Substitutions in a nanobody modelled against a DUF1642 domain protein

The nanobody covers a mixed surface of a DUF1642 domain-containing protein from Bacilli. One side is helical, with an exposed tryptophan and methionine among charged residues. The other is built from short strands and loops, where acidic side chains and accessible backbone lie near a leucine and a proline. All structures and outcomes described here are computed predictions that have not been tested by experiment.

Target sequence: MNKEMISEELLKDYYEIFSDSAKIKDFSSYYKALVQIIKKYPLEFNNEVRDEWGLNELIIIDENEYIVDKPDLCLSMERKRLVRKYEDIDTLAMAIRDTLWDMVTIYSGKNCPLTPNDELRYIKIVYKDSSNKILLECAECGWTEDIDGDEYTGPIGKVFPVREGEVEKYIK

Starting nanobody, 116 residues: QVQLQESGGGLVQAGGSLRLSCVASGRFANVDNIVWFRQAPGKERKFVAAIVGEYITFAESVKGRFTISRDNAKNTVHLQMNSLKPEDTAVYYCHSLNSITRDYYWGKGTQVTVSS

Predicted structure:
Amino acid sequence: MNKEMISEELLKDYYEIFSDSAKIKDFSSYYKALVQIIKKYPLEFNNEVRDEWGLNELIIIDENEYIVDKPDLCLSMERKRLVRKYEDIDTLAMAIRDTLWDMVTIYSGKNCPLTPNDELRYIKIVYKDSSNKILLECAECGWTEDIDGDEYTGPIGKVFPVREGEVEKYIK
Amino acid sequence: QVQLQESGGGLVQAGGSLRLSCVASGRFANVDNIVWFRQAPGKERKFVAAIVGEYITFAESVKGRFTISRDNAKNTVHLQMNSLKPEDTAVYYCHSLNSITRDYYWGKGTQVTVSS
């Protein structure tokens, strides 16, 4: 039963972003193109889909406030995205979410204690009272600690990327 | 979407063994990354063991006594607990950052009680 079909037109536009014939060469251009896919297909990327996969927060960021400090990451992301097949809008939405996250991730320089080859990234969690907390997270295993290095096992909920200005004091 | 469920807890005498299971179910369920925590009464939740891809890690207090394994065909991780001590008494939780949904999941826990 296929309730969340992806139109052929949507798929064609999405794959074209990453094709060898595309003129897109930097993160800003990829970010803008992916945001435009979401905006161009509002029936597929409806409110439920965007909310479920955290797209609303990712498509409104100011790219000038976020650090992208890995010059060759863009090419790696292109290759990863081109080899996937998408059965429905959820799997495509997740792929776009992951791609957008890769573009805005700020790494801490500290390695994960469970998977030592992986670097912890900064994340923000927002509580119901609108207060927030900055944590370090391993994107591979979910190990989470506070800025001071103490293991964090409290509620996480939705995870948000951090802006450069939010972690500037910790990067020293 | 993904649910984690622990099983295999119970009452055992010191020196005994228990085998816990964590089963992942639902759309996009997998056991690529499973971390076990435990929480004794009145204490904070503490790391016990993890299996993350090919990496296996144990808390110092359980090294040599506990082992961990994965059965991908059944979406299950097993925590084998040997040479149990009264200080191992706790509710044991499995926890995962799911590699597909990128969401965090907790099981409801299973009680392990080790009597002297």

Residues are numbered sequentially along each chain, without an antibody numbering scheme. In the starting model, CDR1 meets the target's helical side and reaches E140, CDR2 lies along the target loop from L114 to N117, and CDR3 spans the two sides. The binder's framework adds contacts through F37 and R45 with target T153, and through F47 with target L114 and W143. Every substitution is in the binder. Each mutant is made from and compared with the reference, the best design up to that point, which is initially the starting nanobody.

(1) Y104->E. In CDR3, Y104 hydrogen bonds to target E137 and rests against target E137, G142 and I156. The modelled interaction becomes far weaker, and the substitution is dropped. No reliable placement of the binder emerges, so new contacts cannot be assigned. Glutamate probably suits this site poorly because it replaces a hydrogen bond donor with a negative charge beside another carboxylate.

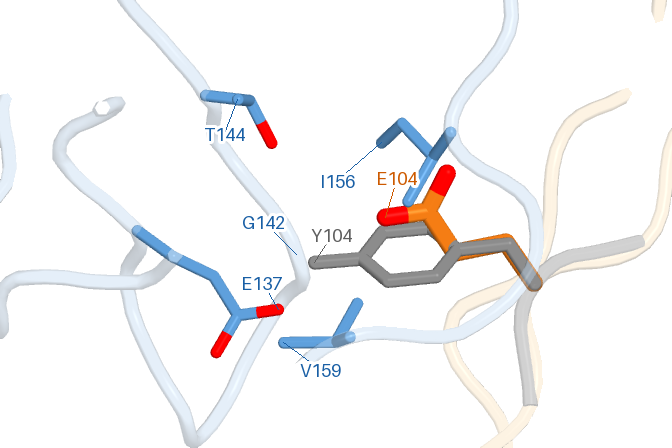
Y104->E laid onto the reference pose near target E137, G142 and I156, with the old side chain in gray, the new one in orange and target residues in blue. Dashes in these pictures mark polar contacts in a single prediction; the text counts only contacts that most of the models share.

(2) T57->N + D103->N. T57, in CDR2, touches target L114 and hydrogen bonds to its backbone, while D103, in CDR3, has no steady partner. The pair strengthens the modelled interaction, and this mutant becomes the reference. N57 keeps the threonine's contacts, and N103 hydrogen bonds to the backbone of target E52 and lies against W53. Elsewhere, binder R102 gains a salt bridge to target E140 and binder R45 a backbone hydrogen bond to target T153, while binder I100 loses its contacts. Trading a carboxylate for an amide near an acidic residue is a plausible benefit, although neither substitution is tested alone.

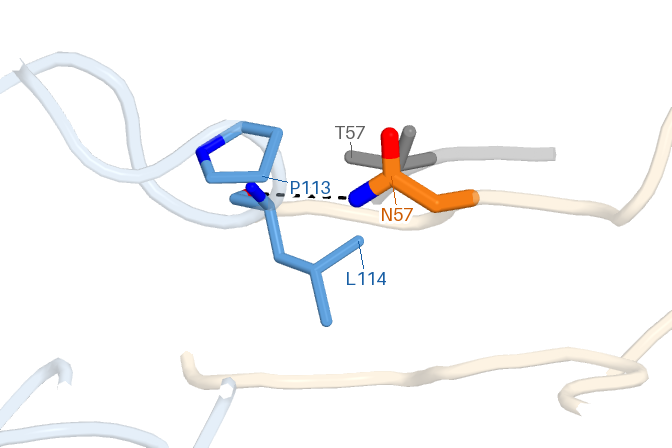
T57->N beside target P113 and L114.

(3) R102->K + Y104->F. R102, in CDR3, lies against target R97 and E140, forms a salt bridge with E140 and hydrogen bonds to the backbone of A139. Y104 contacts target G142 and hydrogen bonds to E137. A large weakening of the modelled interaction follows, and the reference stands. The complex is too uncertain for its contacts to be read. Lysine keeps the charge but has fewer donors, and phenylalanine lacks the hydroxyl that reaches target E137, so either or both could be responsible.

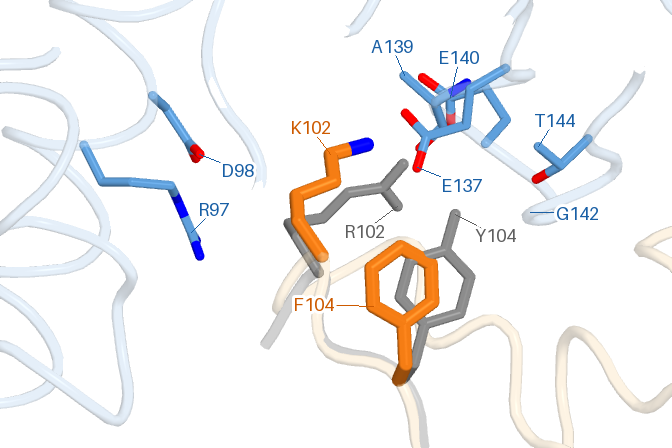
R102->K + Y104->F laid onto the reference pose, with target R97, E137, A139, E140 and G142.

(4) Y55->L. This CDR2 tyrosine covers target T115 and P116 and hydrogen bonds to N117. With leucine the modelled interaction is weaker, and tyrosine is retained. L55 reaches only target T115. The likely cost is the loss of a flat ring against the proline and of a polar tip for the asparagine. Contacts also move at a distance, with binder F28 leaving target M94 for W53 and D90.

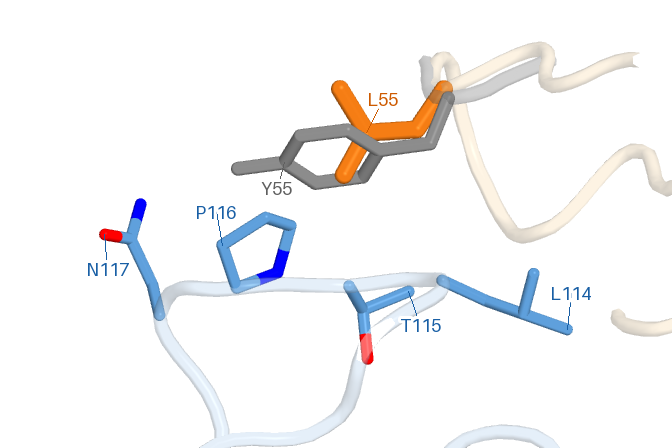
Y55->L beside target T115, P116 and N117.

(5) R102->K. The arginine that engages target R97, A139 and E140 is now replaced on its own. The modelled interaction weakens, so arginine stays. K102 preserves the salt bridge, the backbone hydrogen bond and the contact with target R97, but no longer lies against E140. Binder F47 also loses its contacts with target L114 and E151, and binder N103 its contact with target W53. The broad guanidinium group may seat the loop better than an amine does. Because this loss is smaller than that of mutant 3, Y104->F probably contributes there.

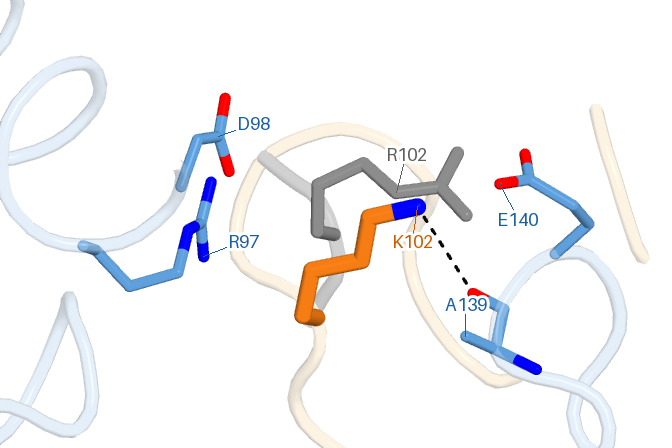
R102->K with target R97, D98, A139 and E140.

(6) T101->Q. T101, in CDR3, sits against target W53, and its backbone hydrogen bonds to target R97. The result is a far weaker modelled interaction, and the mutant is discarded. The binder has no well-defined position on the target. Glutamine could in principle make the same backbone bond, which suggests that its longer side chain fits poorly in the space beside the tryptophan.

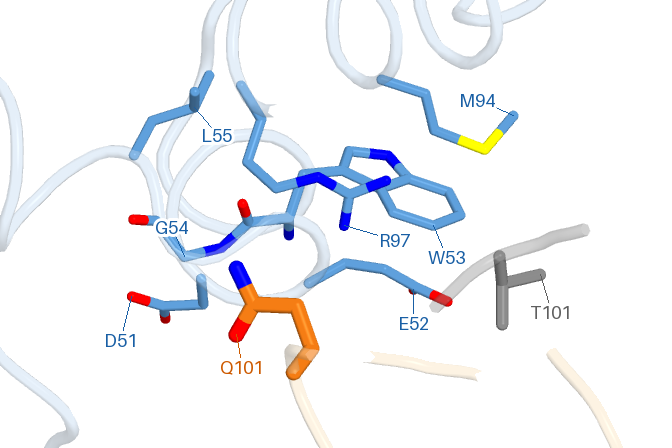
T101->Q laid onto the reference pose near target E52, W53, M94 and R97.

(7) R27->T. In CDR1, R27 forms salt bridges with target D88 and D90. Threonine gives a weaker modelled interaction and is not carried forward. T27 makes no lasting contact with the target, presumably because a short, neutral side chain can neither reach the aspartates nor offset their charge. In the framework, the hydrogen bond to target T153 passes from binder R45 to binder E44.

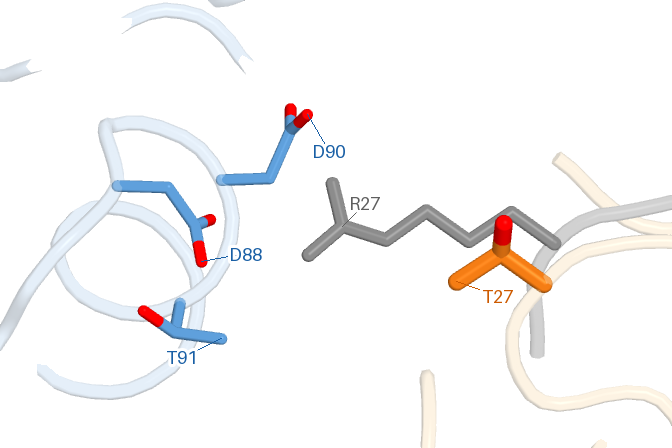
R27->T with target D88, D90 and T91.

(8) N57->S. N57 rests on target L114 and hydrogen bonds to its backbone. Here the modelled interaction loses strength, leaving the reference unchanged. S57 only grazes the leucine, and the backbone hydrogen bond from binder R45 to target T153 disappears. Serine can form hydrogen bonds, but it seems too small to hold the contacts that both threonine and asparagine can make here.

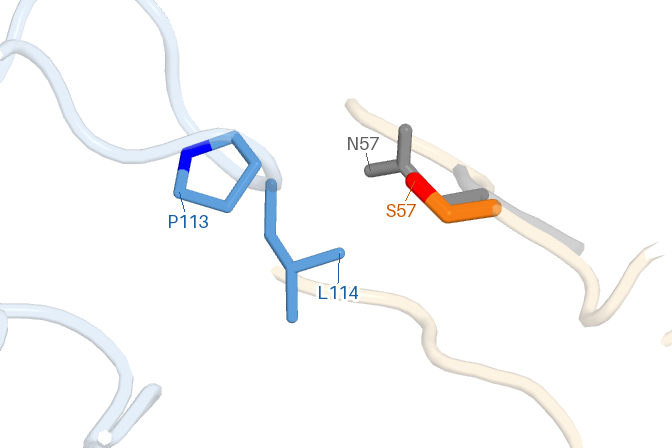
N57->S beside target P113 and L114.

(9) L97->G + R102->H. Binder L97, in CDR3, covers the target turn from A139 to G142, and R102 engages target R97, A139 and E140. Together the substitutions weaken the modelled interaction greatly, and neither is kept. The binder shifts, leaving G97 with only marginal contact to target E140 and C141, and H102 against target G54, W101 and V159. Removing both a hydrophobic cover and a salt bridge probably loosens CDR3 from the turn, though the share of each is unknown.

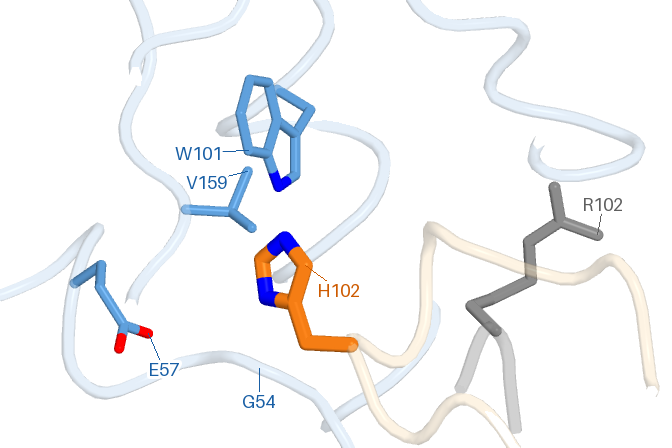
R102->H with the reference binder laid onto the new pose, near target G54, W101 and V159.

(10) N57->P. The asparagine being replaced touches target L114 and bonds to its main chain. The modelled interaction is weaker with proline, so N57 remains. P57 still contacts the leucine, but it has no donor group and the hydrogen bond is gone. The backbone bonds from binder R45 and F47 to target T153 and E151 are lost as well. Nonpolar contact alone appears insufficient, and proline may also constrain the local backbone.

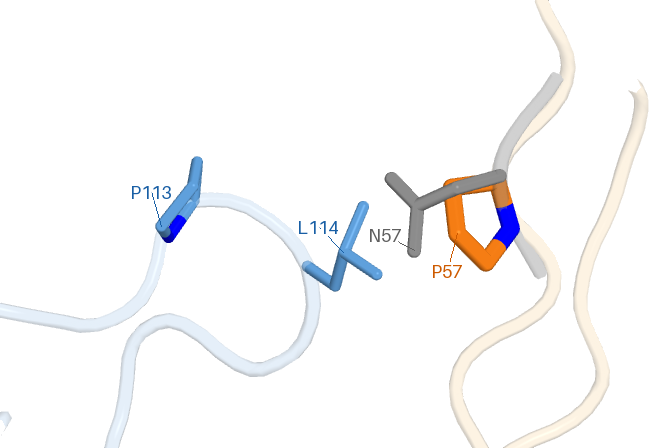
N57->P beside target P113 and L114.

(11) Y55->F + T101->Q. Y55 contacts the target loop from T115 to N117, and T101 contacts target W53 and R97. The modelled interaction falls off sharply, and the reference is kept. No dependable arrangement of the two chains is found. T101->Q does the same alone in mutant 6 and is enough to account for this result, which therefore says little about the hydroxyl of Y55.

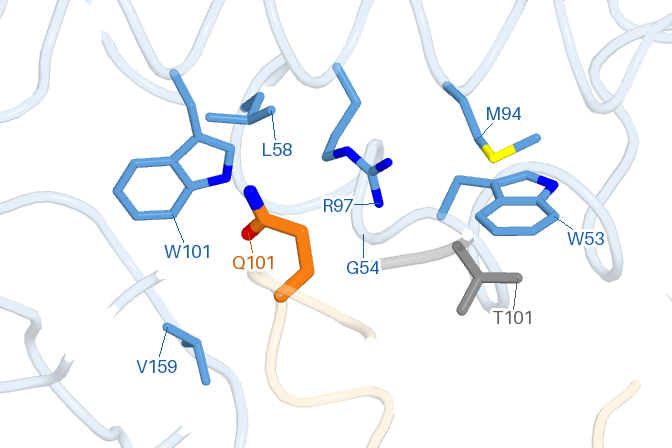
T101->Q laid onto the reference pose near target W53, M94, R97 and W101.

(12) N57->T + L97->R. N57 bonds to the backbone of target L114, and L97 lies across target A139 to G142. The modelled interaction is essentially unchanged, and the mutant does not replace the reference. In a shifted pose, T57 hydrogen bonds to target E151. The new binder R97 forms a salt bridge with target E137, bonds to the backbone of A139 and touches A139 and G142, but it also approaches the positively charged target R121. The new polar contacts may be offset by that repulsion and by the loss of the hydrogen bonds from binder N33 and R45.

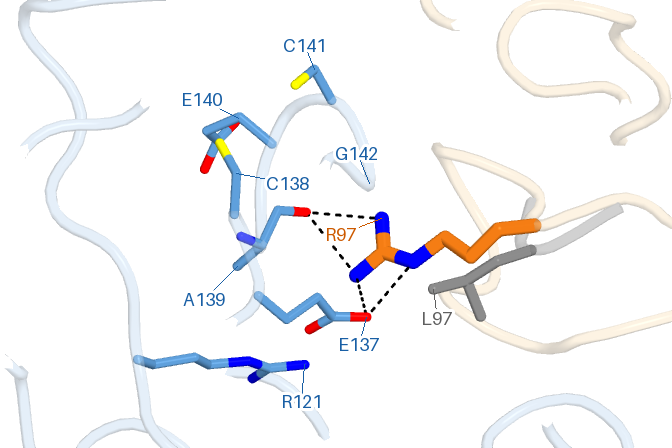
L97->R with the reference binder laid onto the new pose, near target R121, E137, A139 and G142.

(13) Y55->A + T101->N. Y55 covers target T115 and P116 and bonds to N117, while T101 meets target W53 and R97. There is little net change in the modelled interaction, and the reference again stands. A55 scarcely reaches the target loop. N101 keeps the threonine's contacts and adds a hydrogen bond to target E52, and binder F28 and I100 move against target W53. Gains on the helical side may balance the missing tyrosine, but the two effects are not separated. Asparagine, shorter than glutamine by a methylene group, appears to be accommodated, at least in this combination.

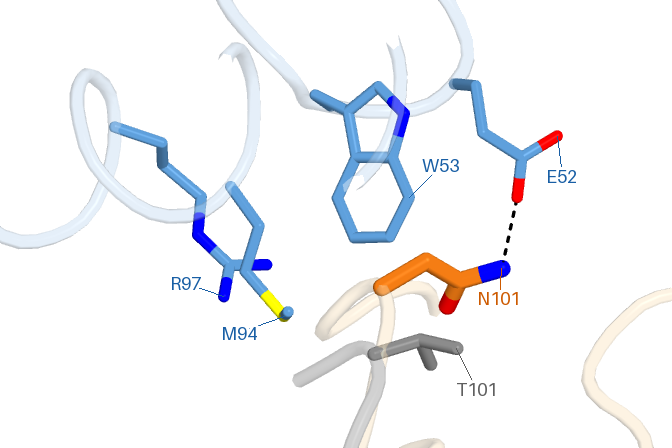
T101->N with target E52, W53, M94 and R97.

(14) Y104->L. Y104 hydrogen bonds to target E137 and lies against E137 and G142. Leucine makes the modelled interaction much weaker and is rejected. The binder's placement is too doubtful to support a description of contacts. Like glutamate and phenylalanine, leucine offers no side-chain donor to target E137, which suggests that hydrophobic bulk is not enough at this position.

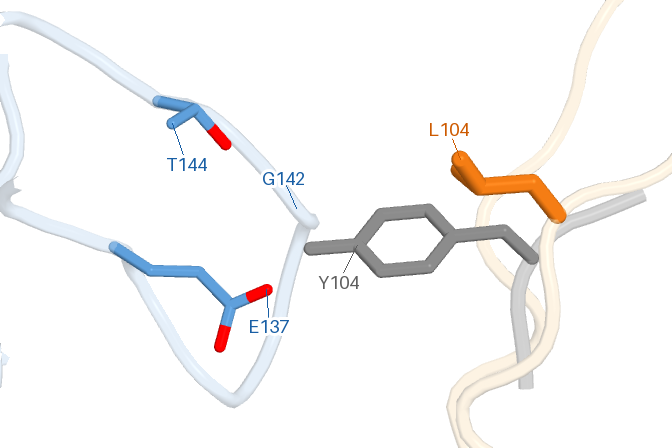
Y104->L near target E137, G142 and T144.

(15) R27->I + N33->H. Both residues are in CDR1, where R27 pairs with target D88 and D90 and N33 hydrogen bonds to the backbone of target E140. The modelled interaction is far weaker, and both original residues stay. I27 touches only target M1, whereas H33 keeps the backbone bond and also rests against target E140. The lost salt bridges probably contribute, as in mutant 7, but the contacts do not explain why the drop is larger here.

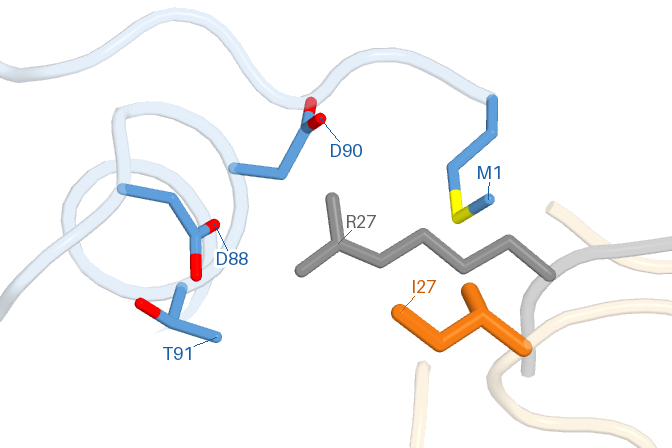
R27->I with target M1, D88, D90 and T91.

(16) F28->N. In the reference, this CDR1 phenylalanine lies against target M94. Its replacement causes a large loss in the modelled interaction and is not adopted. The chains no longer settle into a credible complex. A small polar amide is probably a poor substitute for an aromatic ring against methionine, and the ring may also help to shape CDR1.

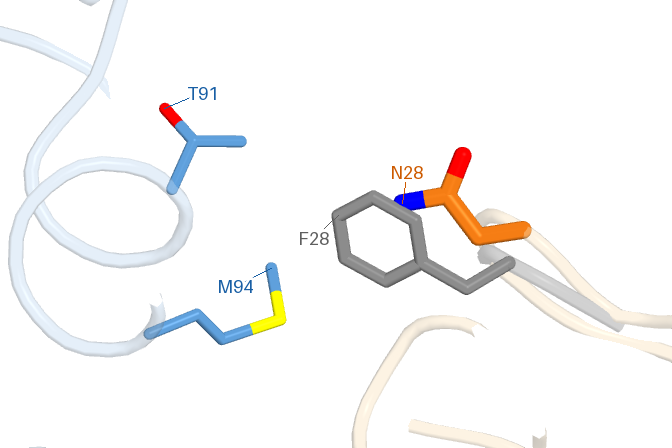
F28->N laid onto the reference pose beside target T91 and M94.

(17) Y104->R. The tyrosine contacts target G142 and donates a hydrogen bond to target E137. With arginine the modelled interaction becomes far stronger, and this mutant is the new reference. R104 forms a salt bridge with target E137, hydrogen bonds to T144 and to the backbone of G142, and lies against G142 and I156. Arginine likely succeeds because it supplies the reach and donor capacity missing from the other replacements and adds a charge complementary to the glutamate.

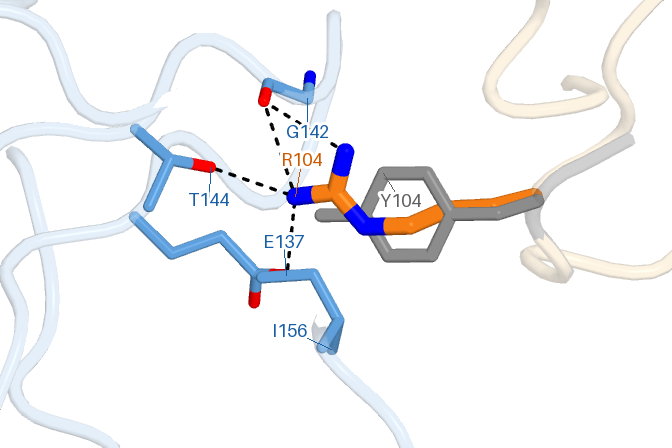
Y104->R with target E137, G142, T144 and I156.

The best design overall is mutant 17, which carries T57->N + D103->N + Y104->R. Its predicted interface is confident, and its modelled interaction is far stronger than that of the starting nanobody.

Final sequence: QVQLQESGGGLVQAGGSLRLSCVASGRFANVDNIVWFRQAPGKERKFVAAIVGEYINFAESVKGRFTISRDNAKNTVHLQMNSLKPEDTAVYYCHSLNSITRNRYWGKGTQVTVSS

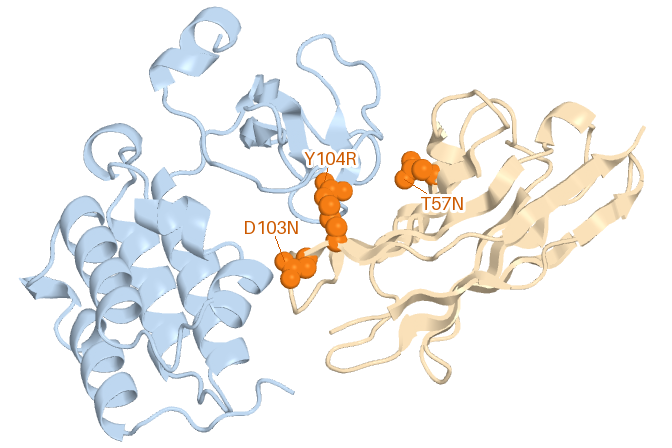
The final complex, with the target in pale blue, the binder in pale orange and the side chains that differ from the start as orange spheres.

Against this target, the predictions favor long, positively charged donors facing the acidic sites. Binder R104 at target E137 is the clearest case, and binder R27 pairs with target D88 and D90 despite lying close to target K3. Arginine is also preferred to lysine at binder position 102, although that comparison predates R104 and R102 has no steady target contact in the final model. Charge needs suitable surroundings, since arginine at binder position 97, near target R121, brings no net gain in the one combination tried.

The rest of the predicted interface favors close fit and bonds to exposed backbone. On the binder, this means an aromatic F28 against target M94, Y55 along target T115 to N117, L97 over the A139 to G142 turn, and a compact residue at 101 beside target W53. Binder N57 and N103, introduced together, reach the backbone of target L114 and E52, while framework F37, R45 and F47 support the interface around target T153, W143 and L114. The predictions disfavor acidic or purely hydrophobic residues at binder position 104, glutamine at 101, a small polar residue at 28, serine or proline at 57, and loss of the positive charge at 27.